The target was an abasic site processing protein: MCNLYSFGSPGRVMDAANKALGGEVKLGAQAGNLAEDYVGADSDGPVIRAAGDGYEIDVLRWGFPPTSPKDKDGKWEPPITNIRNLKSRWWTDVNREYLYEARYRCLVPFSAFAEPVSGKGRENAWFETTKAQGFFAGIWRPWEGDTRLVPVEGKARRQRAQAALELYAFLTTEPNGIVKPIHPKAMPVILTDPADLRDWMSGGEESLRLQRPLGEKGIMLSSA

The starting nanobody, numbered sequentially along its chain, was: QVQLVETGGGLVQPGGSLRLSCTASGFTFSNSAMNWVRQAPGKGLEWLSGINPSGRSAYYADSVKGRFTISRDNAKNTLYLQMNSLQPDDTAVYFCAKNKDSSSYVLISIDNFAYWGQGTQVTVSS

The predicted pose of the binder on its target:
């Protein structure tokens, strides 16, 4: 399960997104203020979504609401960062509009993503695309409630408070031959072809065929 | 140095409309979520609406949903509240407010607002 990735710099993301989407991507107000190039689970990250006649890079919170806020032992469930089983009722019914409607589709730019090394405790391996800028196939939604961690005035750590957020998550799939030896459970769905980007952003059931691994020649293990 | 100044209040008949403005200075307006809060006579503070920094996402209390519209013009450092279908129980002092943080989200907790305007009176009466 991918719970950590890097996006590079806002300027580089902007340039790559304009090239891939035909020059109609604008930088949103908050996207230029991102100081960190890494995104962890339940933290803020840049995404590309429709805005008027074009696209905008905005800052959203990584993680959809879990199926229940707490598990059977009363412990808080983590947000859903990765979407694998598109046939579950959670995606076909409860979150259907966010998965199927074009207005809730987004692209998640990345420069590298991390996967845990199987059998190696907390060690991560990093992967990047070999040629073109990669984008995860994402969805987003508005949300309000009191079950998410947010910065709160006068508190050193984030607290659960009544807030309104914009949330995102992205699809995962079976790993390809580059990822599988290191992390056999999953990899993100990665889009690099402009036609695939447009198909994903157009919404609808047909675009879900894009839930497949990127070919092995499109992915490499990072040297670092 | 953060300064928020509300204008546009006044007397209006039931069913009428008003547009409030909040002019901001002393901070980068476009980096901050903004909020409207009111205080009716003899009542506590009530959060009404919030808008994210870009203006793309707006949020409303149930009491005003469908009647009030929050918006912002980041080029003019101005926050707006369009109020339609006003009723006597909308009579209040209206404040714009913000938390200290710059963030992509709207906190719906009045206790987290660090900066407030002085308010503008709205009176809905025959």
């Amino acid at each position: 399960m991918c719970n950590l990735y890097s996006f590079g710099s806002p300027g580089r993301v902007m340039d790559a997104a304009n090239k891939a989407l035909g020059g109609e991507v604008k930088l949103g107000a908050q996207a230029g203020n991102l100081a960190e190039d890494y995104v962890g689970a339940d933290s803020d990250g840049p995404v590309i979504r429709a805005a008027g006649d074009g696209y905008e890079i905005d800052v959203l919170r990584w993680g959809f609401p879990p199926t229940s806020p707490k598990d059977k032992d009363g412990k808080w469930e983590p947000p859903i960062t990765n979407i694998r089983n598109l046939k579950s009722r959670w995606w076909t019914d409860v979150n259907r509009e966010y998965l199927y409607e074009a207005r809730y589709r987004c692209l998640v730019p990345f420069s590298a993503f991390a996967e845990p090394v199987s059998g190696k405790g907390r060690e991560n391996a990093w992967f990047e695309t070999t040629k073109a800028q990669g984008f995860f196939a994402g969805i987003w939604r508005p949300w309000e409630g009191d079950t998410r961690l947010v910065p709160v005035e006068g508190k050193a750590r984030r607290q659960r408070a009544q807030a309104a957020l914009e949330l995102y998550a992205f699809l995962t799939t079976e790993p390809n031959g580059i990822v599988k030896p290191i992390h056999p459970k999953a990899m993100p769905v990665i889009l690099t072809d402009p036609a695939d980007l447009r198909d994903w952003m157009s919404g609808g059931e047909e675009s879900l065929r894009l839930q497949r691994p990127l070919g092995e020649k499109g992915i490499m293990l990072s040297s670092a | 140095q953060v300064q928020l100044v509300e204008t546009g209040g006044g007397l209006v008949q039931p069913g009428g409309s008003l547009r409030l403005s909040c002019t901001a200075s002393g901070f980068t307006f476009s980096n901050s979520a903004m909020n409207w809060v009111r205080q009716a006579p003899g009542k506590g503070l009530e959060w009404l609406s919030g808008i994210n920094p870009s203006g793309r996402s707006a949020y409303y209390a149930d009491s005003v949903k469908g009647r009030f519209t929050i918006s912002r013009d980041n080029a003019k450092n101005t926050l707006y509240l369009q109020m339609n279908s006003l009723q006597p129980d909308d009579t209040a002092v209206y404040f714009c407010a913000k938390n200290k943080d710059s963030s992509s989200y709207v906190l719906i907790s009045i206790d987290n607002f660090a900066y407030w305007g002085q308010g503008t009176q709205v009176t809905v009466s025959s």

All structures and binding effects described here were computed, not measured.

The first mutant, S102D in CDR3, was predicted to strengthen binding and became the incumbent. The starting nanobody could not be placed reliably on the target, whereas the mutant could. Asp102 itself made no lasting contact, so the contacts did not explain the gain; the carboxylate may have influenced the shape of the loop.

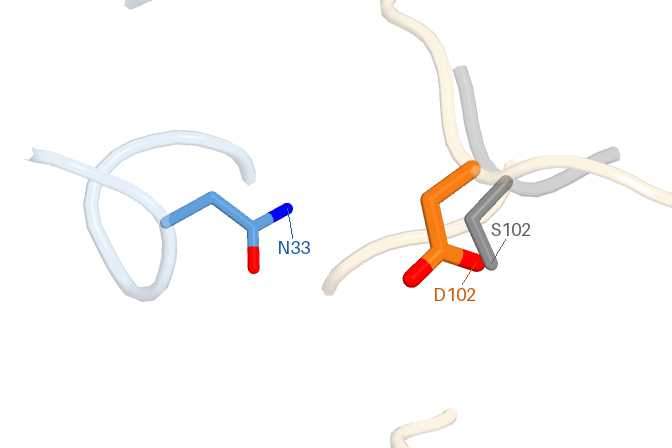
S102D is shown with target Asn33, with the old side chain in gray, the new one in orange and the target in blue. Each close-up shows one of several predicted models, with close polar atoms joined by dashes; the description keeps to bonds found in a majority of the models.

R56Y/V106L/F113L was expected to reduce affinity sharply. In the incumbent, CDR2 Arg56 formed salt bridges with target Glu56 and Asp58, hydrogen-bonded to the backbone of Ala50, and lay against Ala51, Trp140 and the like-charged Arg49. In CDR3, Val106 shared a backbone hydrogen bond with target Ala164, while Phe113 had no regular partner. The mutant had no well-defined binding mode. Losing the salt bridges was a plausible cause, though the three replacements were not separated.

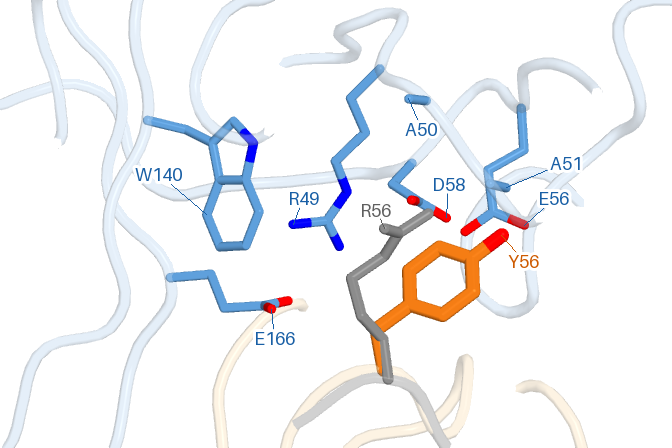
R56Y is laid onto the incumbent's pose among target Arg49, Ala50, Glu56, Asp58 and Trp140.

With S30F in CDR1, binding was predicted to weaken. Ser30 had only grazed target Ala29 and Gln30, and with phenylalanine there the nanobody's placement became uncertain. The larger ring may have been hard to accommodate beside that target loop in this sequence background.

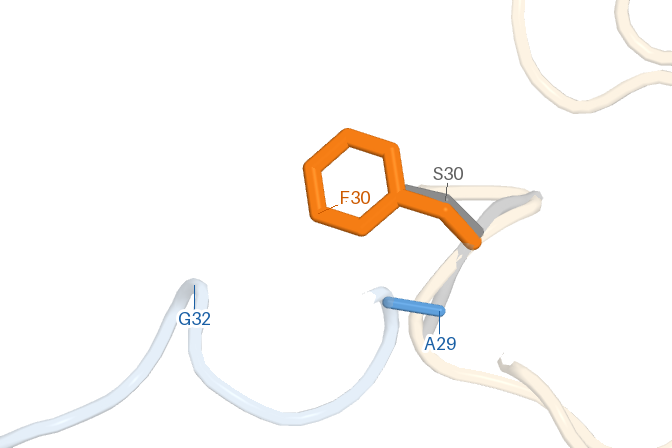
S30F appears beside target Ala29 and Gly32.

The CDR3 replacement K100N was expected to reduce affinity greatly. Lys100 had rested against target Glu153, and the mutant gave no dependable complex. Asparagine is shorter and uncharged, so the result suggested that lysine's reach, its positive charge or both mattered near this acidic residue.

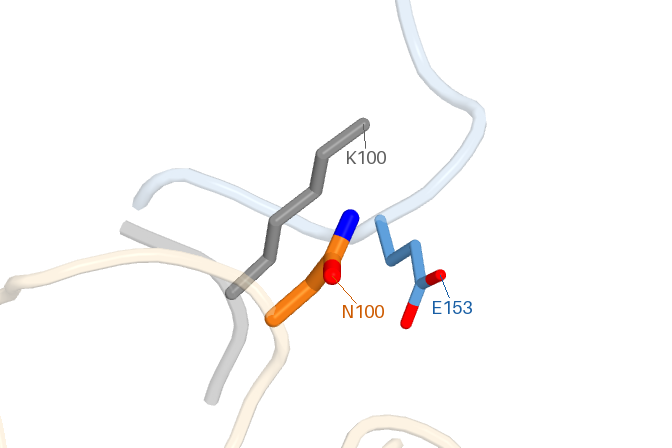
K100N is shown with target Glu153.

For R56G/V106I, the prediction was much weaker binding, with no settled position on the target. Glycine removed the side chain that had paired with target Glu56 and Asp58, and would also make CDR2 more flexible. Val106 bonded to target Ala164 through its backbone, which isoleucine could in principle still do. That made the arginine the likelier loss, although neither replacement was tested alone.

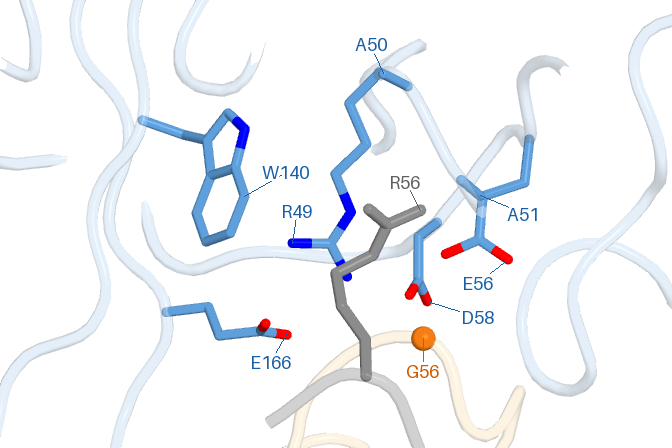
R56G is surrounded by target Arg49, Ala50, Glu56, Asp58 and Trp140.

P53G/D102V/Y105R was predicted to weaken binding severely. Pro53 in CDR2 had leaned on target Gln30, and Tyr105 in CDR3 on target Pro151 and Leu165, while Asp102 had no consistent contact. The mutant could not be positioned with confidence. A charge against that nonpolar patch, the loss of proline's rigidity and the removal of the helpful aspartate could each have contributed.

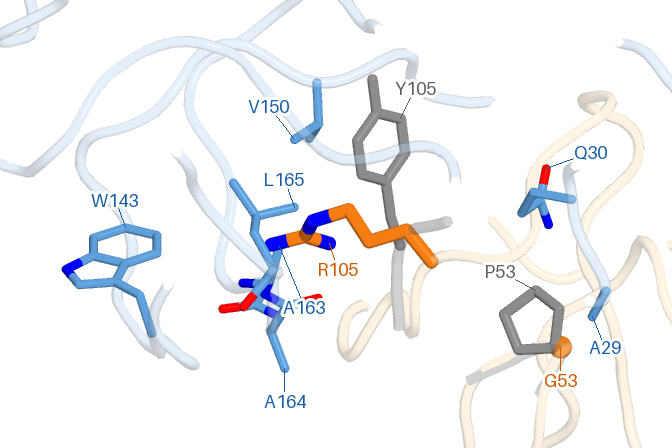
Y105R and P53G are laid onto the incumbent's pose near target Ala29, Gln30, Trp143, Val150 and Leu165.

N99R/L107Y/I110V, all in CDR3, was expected to enhance affinity and was carried forward. Leu107 had touched target Val150; Tyr107 kept that contact, extended it to Pro151 and hydrogen-bonded to the Pro151 backbone. Arg99 brushed target Pro151 and Glu153, where Asn99 had made no stable contact. Binder position 110 stayed unengaged, and Ile108 lost its packing against target Ala163. Tyrosine's ability both to pack and to hydrogen-bond offered a reasonable explanation, but the gain belonged to the three replacements together.

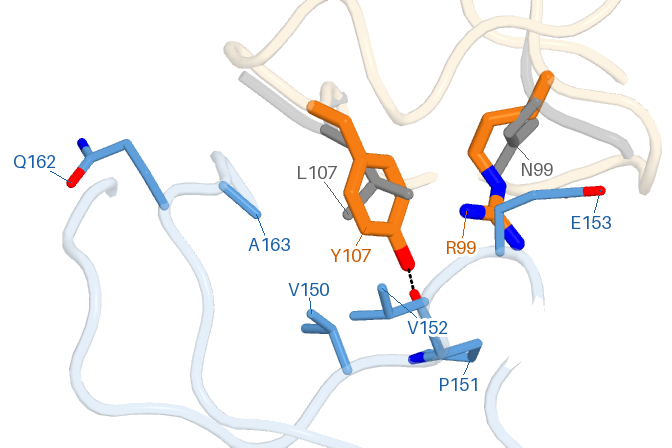
L107Y and N99R are shown with target Val150, Pro151, Val152 and Glu153.

The pair S30F/S109D was predicted to strengthen binding, making it the new incumbent. Phe30 settled against target Ala29, which serine had only skimmed, while CDR3 position 109 had no persistent contact before or after. Binder Asn31 gained a hydrogen bond to the backbone of target Gln30, as binder Pro53 and Ser104 stopped packing against that residue. Since S30F alone had been unfavorable earlier, the difference presumably lay in Asp109, the intervening CDR3 replacements or both.

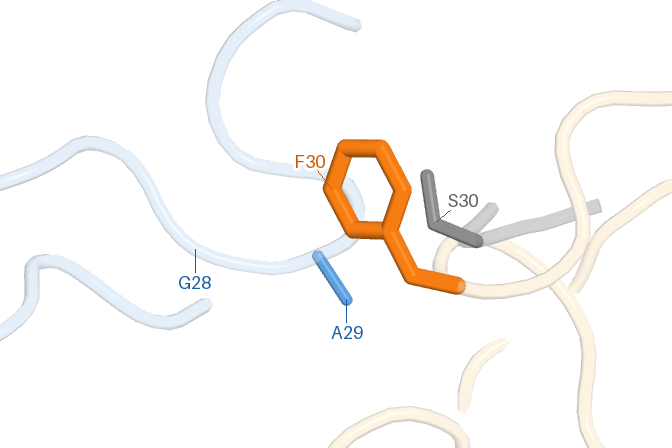
S30F appears next to target Gly28 and Ala29.

Affinity was expected to fall steeply with D102L/Y107L, which left the binding geometry unresolved. Asp102 had lightly touched target Gln30, and Tyr107 had covered target Val150 and Pro151 while bonding to the latter's backbone. Both replacements took away polar groups. Leucine at 107 had been compatible with a defined complex before, so the missing tyrosine was perhaps only part of the explanation.

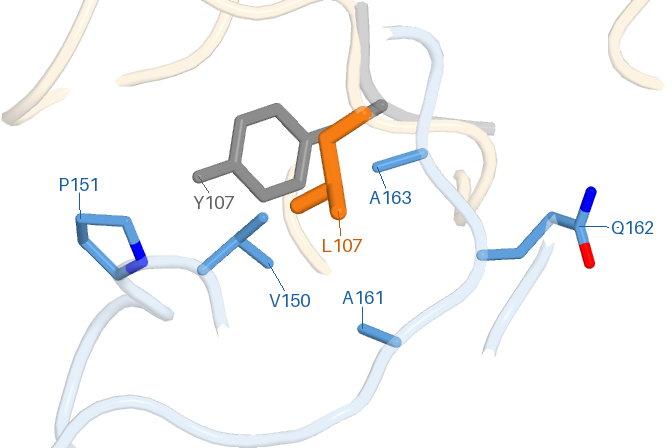
Y107L is shown among target Val150, Pro151, Gln162 and Ala163.

I108F in CDR3 was predicted to enhance affinity and was kept. Ile108 had contacted target Gln162, whereas Phe108 spread across Glu144, Gln162 and Ala164, all in target strands. Binder Tyr59 lost its contact with target Glu144. The broad aromatic ring probably covered this surface better, since the methylene groups of glutamate and glutamine offer packing despite their polar tips.

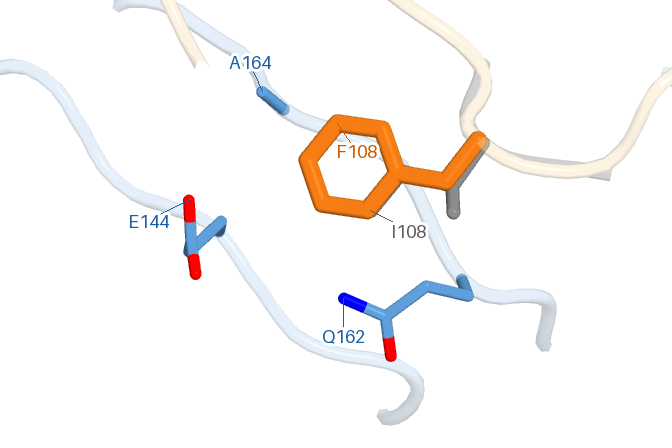
I108F is shown with target Glu144, Gln162 and Ala164.

The mutant N52R/F108S was expected to bind far more weakly than the incumbent. Asn52 in CDR2 had hydrogen-bonded to target Glu166, and Phe108 had lain across target Glu144, Gln162 and Ala164. No reliable complex emerged. Serine was too small to reproduce the ring's packing, and arginine, though opposite in charge to Glu166, may have been too bulky. Their separate effects remained unknown.

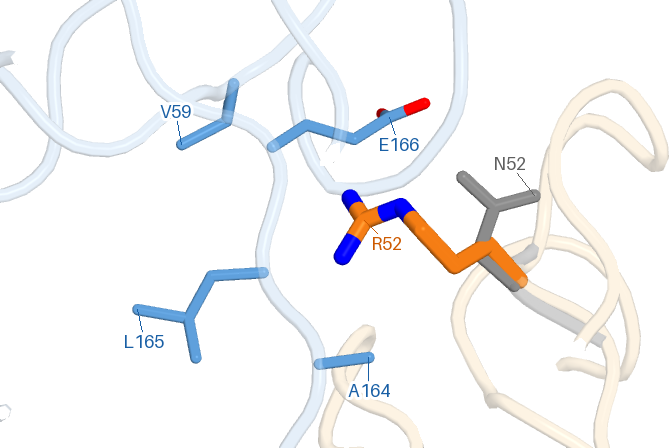
N52R is laid onto the incumbent's pose beside target Val59, Ala164, Leu165 and Glu166.

F30S/Y107L restored two starting residues and was predicted to weaken binding greatly. The complex remained well defined, but Leu107 held only target Ala163, giving up tyrosine's packing with Val150 and Pro151 and its bond to the Pro151 backbone. Ser30 merely brushed target Ala29 and Gln30, where Phe30 had rested on Gly28 and Ala29. Binder Asn31 and Asp102 lost hydrogen bonds to target Gln30, and binder Pro53 shifted from target Ala29 to Gln30. Losses at either site could have accounted for the decline.

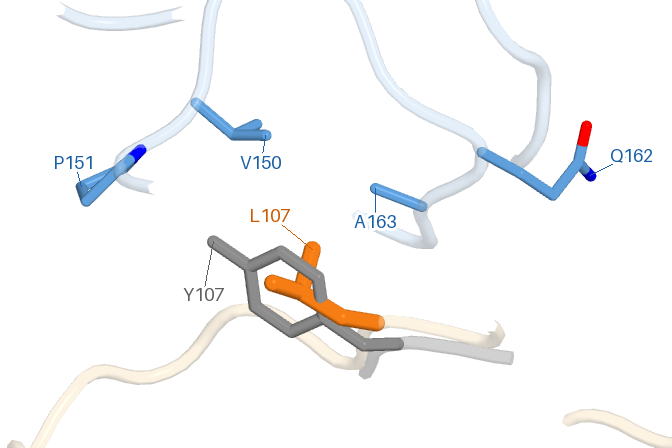
Y107L appears with target Val150, Pro151, Gln162 and Ala163.

Within CDR2, R56K/Y59D was expected to reduce affinity by a wide margin, and its orientation on the target was unclear. Lysine retained the positive charge but lacked the guanidinium group of Arg56, which had engaged target Glu56, Asp58 and the Ala50 backbone. Tyr59 had packed against target Ala164, and aspartate substituted a negative charge in a region rich in glutamates. Because both changed, the mutant did not establish whether lysine alone would serve.

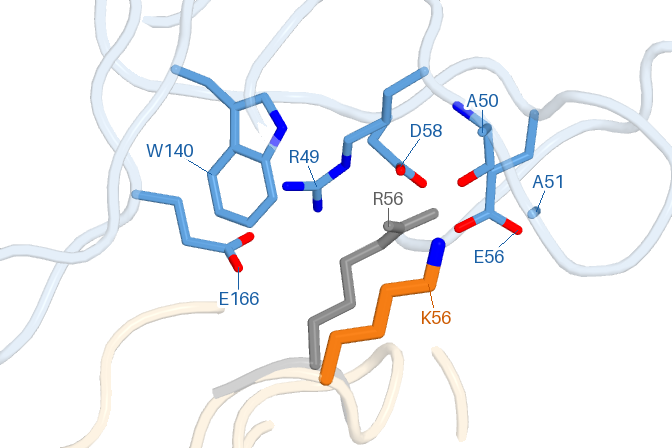
R56K is laid onto the incumbent's pose among target Arg49, Ala50, Glu56, Asp58 and Trp140.

S57D/R99E/Y107N brought a large predicted weakening of binding. Ser57 in CDR2 had hydrogen-bonded to target Glu166, Arg99 had skimmed target Pro151, Val152 and Glu153, and Tyr107 had packed with target Val150, Pro151 and Ala163. The mutant found no convincing placement. Its new carboxylates could have been repelled by the target glutamates, and asparagine could not supply tyrosine's aromatic surface.

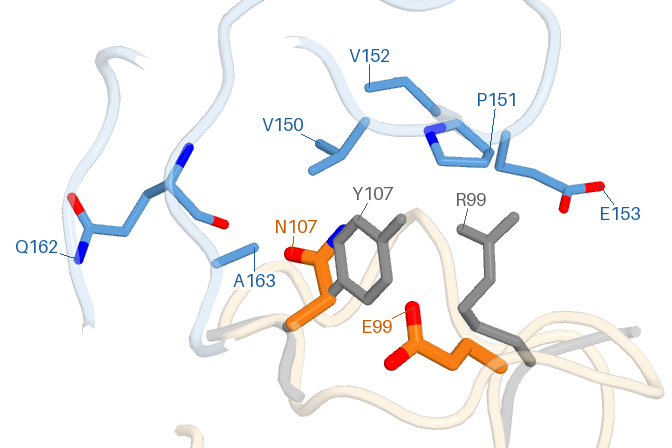
Y107N and R99E are laid onto the incumbent's pose near target Val150, Pro151, Glu153 and Ala163.

On its own, Y107T was expected to reduce affinity markedly. Tyr107 had spanned target Val150, Pro151 and Ala163 and bonded to the Pro151 backbone; with threonine, no clear binding mode remained. This mutant isolated the position's importance in the incumbent. A hydroxyl alone was evidently insufficient, probably because the short, branched side chain had neither the reach nor the packing area of the ring.

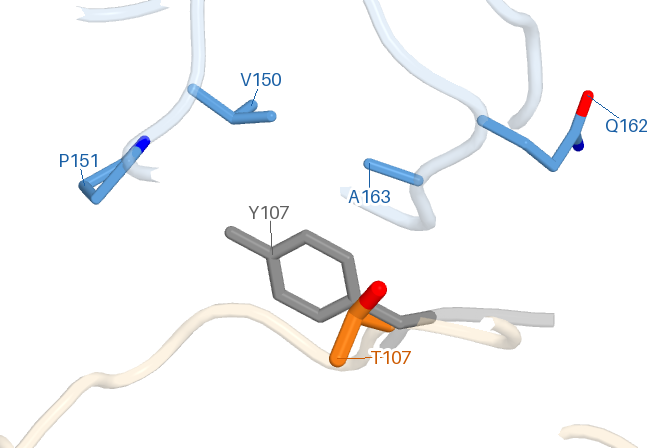
Y107T is shown beside target Val150, Pro151, Gln162 and Ala163.

N52G/D111E was predicted to strengthen binding, and both replacements were retained. Gly52 gave up asparagine's hydrogen bond to target Glu166, and Glu111 in CDR3 lost aspartate's faint contact with target Glu153; neither new residue steadily touched the target. Elsewhere, binder Ser57 gained packing with target Glu166, and Tyr59 returned to target Glu144. Binder Asn112 packed against target Glu153 instead of bonding to its backbone, while Phe30 and Tyr107 lost packing with target Ala29 and Pro151, respectively. The interface may have resettled favorably, but these mixed changes did not clearly explain the gain.

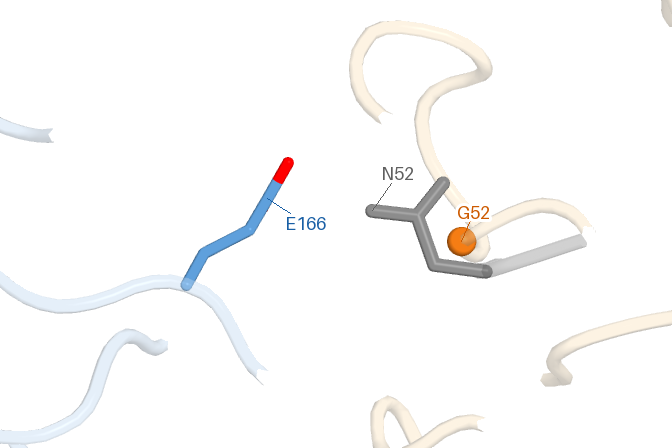
N52G is shown with target Glu166.

The best design overall carried S30F/N52G/N99R/S102D/L107Y/I108F/S109D/I110V/D111E. It had a confidently modelled interface and was predicted to bind far more strongly than the starting nanobody.

Its sequence was: QVQLVETGGGLVQPGGSLRLSCTASGFTFFNSAMNWVRQAPGKGLEWLSGIGPSGRSAYYADSVKGRFTISRDNAKNTLYLQMNSLQPDDTAVYFCAKRKDDSSYVYFDVENFAYWGQGTQVTVSS

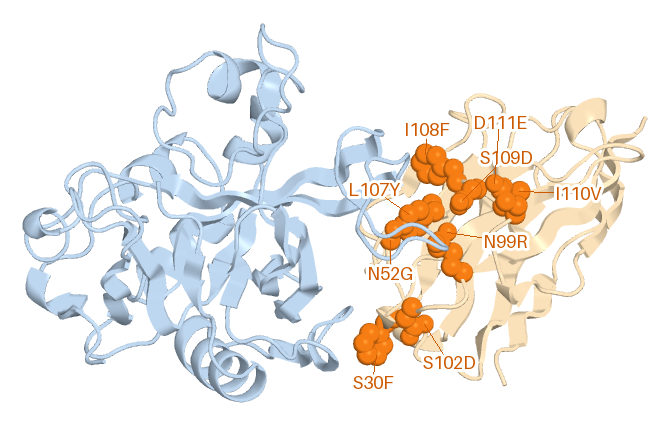
The whole final complex is shown with the target in pale blue, the binder in pale orange and the side chains that differ from the start as orange spheres.

The predictions favored a binder that met the target's acidic residues with positive charges or hydrogen-bond donors. In the final complex, binder Arg56 formed salt bridges with target Glu56 and Asp58, Arg99 paired with target Glu153, and Ser57 bonded to target Glu166. They also favored aromatic side chains in CDR3, around the backbone link from Val106 to target Ala164. Tyr105 covered target Val150, Pro151 and Leu165 while bonding to Asp44 and Arg61; Tyr107 reached the target's Pro151 backbone and Ala163; and Phe108 lay over target Glu144, Gln162 and Ala164, with Tyr59 alongside. Binder Phe30, Asn31 and Pro53 held the target loop from Gly28 to Gln30, although Phe30 was favored only in combination. Lys100 and Asp102 were preferred despite lacking firm contacts in the final model.

The clearest things to avoid were asparagine at binder position 100 and threonine in place of Tyr107. Combined replacements also argued, less directly, against removing Arg56, shrinking or charging the interface aromatics, putting a bulky residue at position 52, and facing target Glu153 or Glu166 with acidic side chains at positions 99 and 57.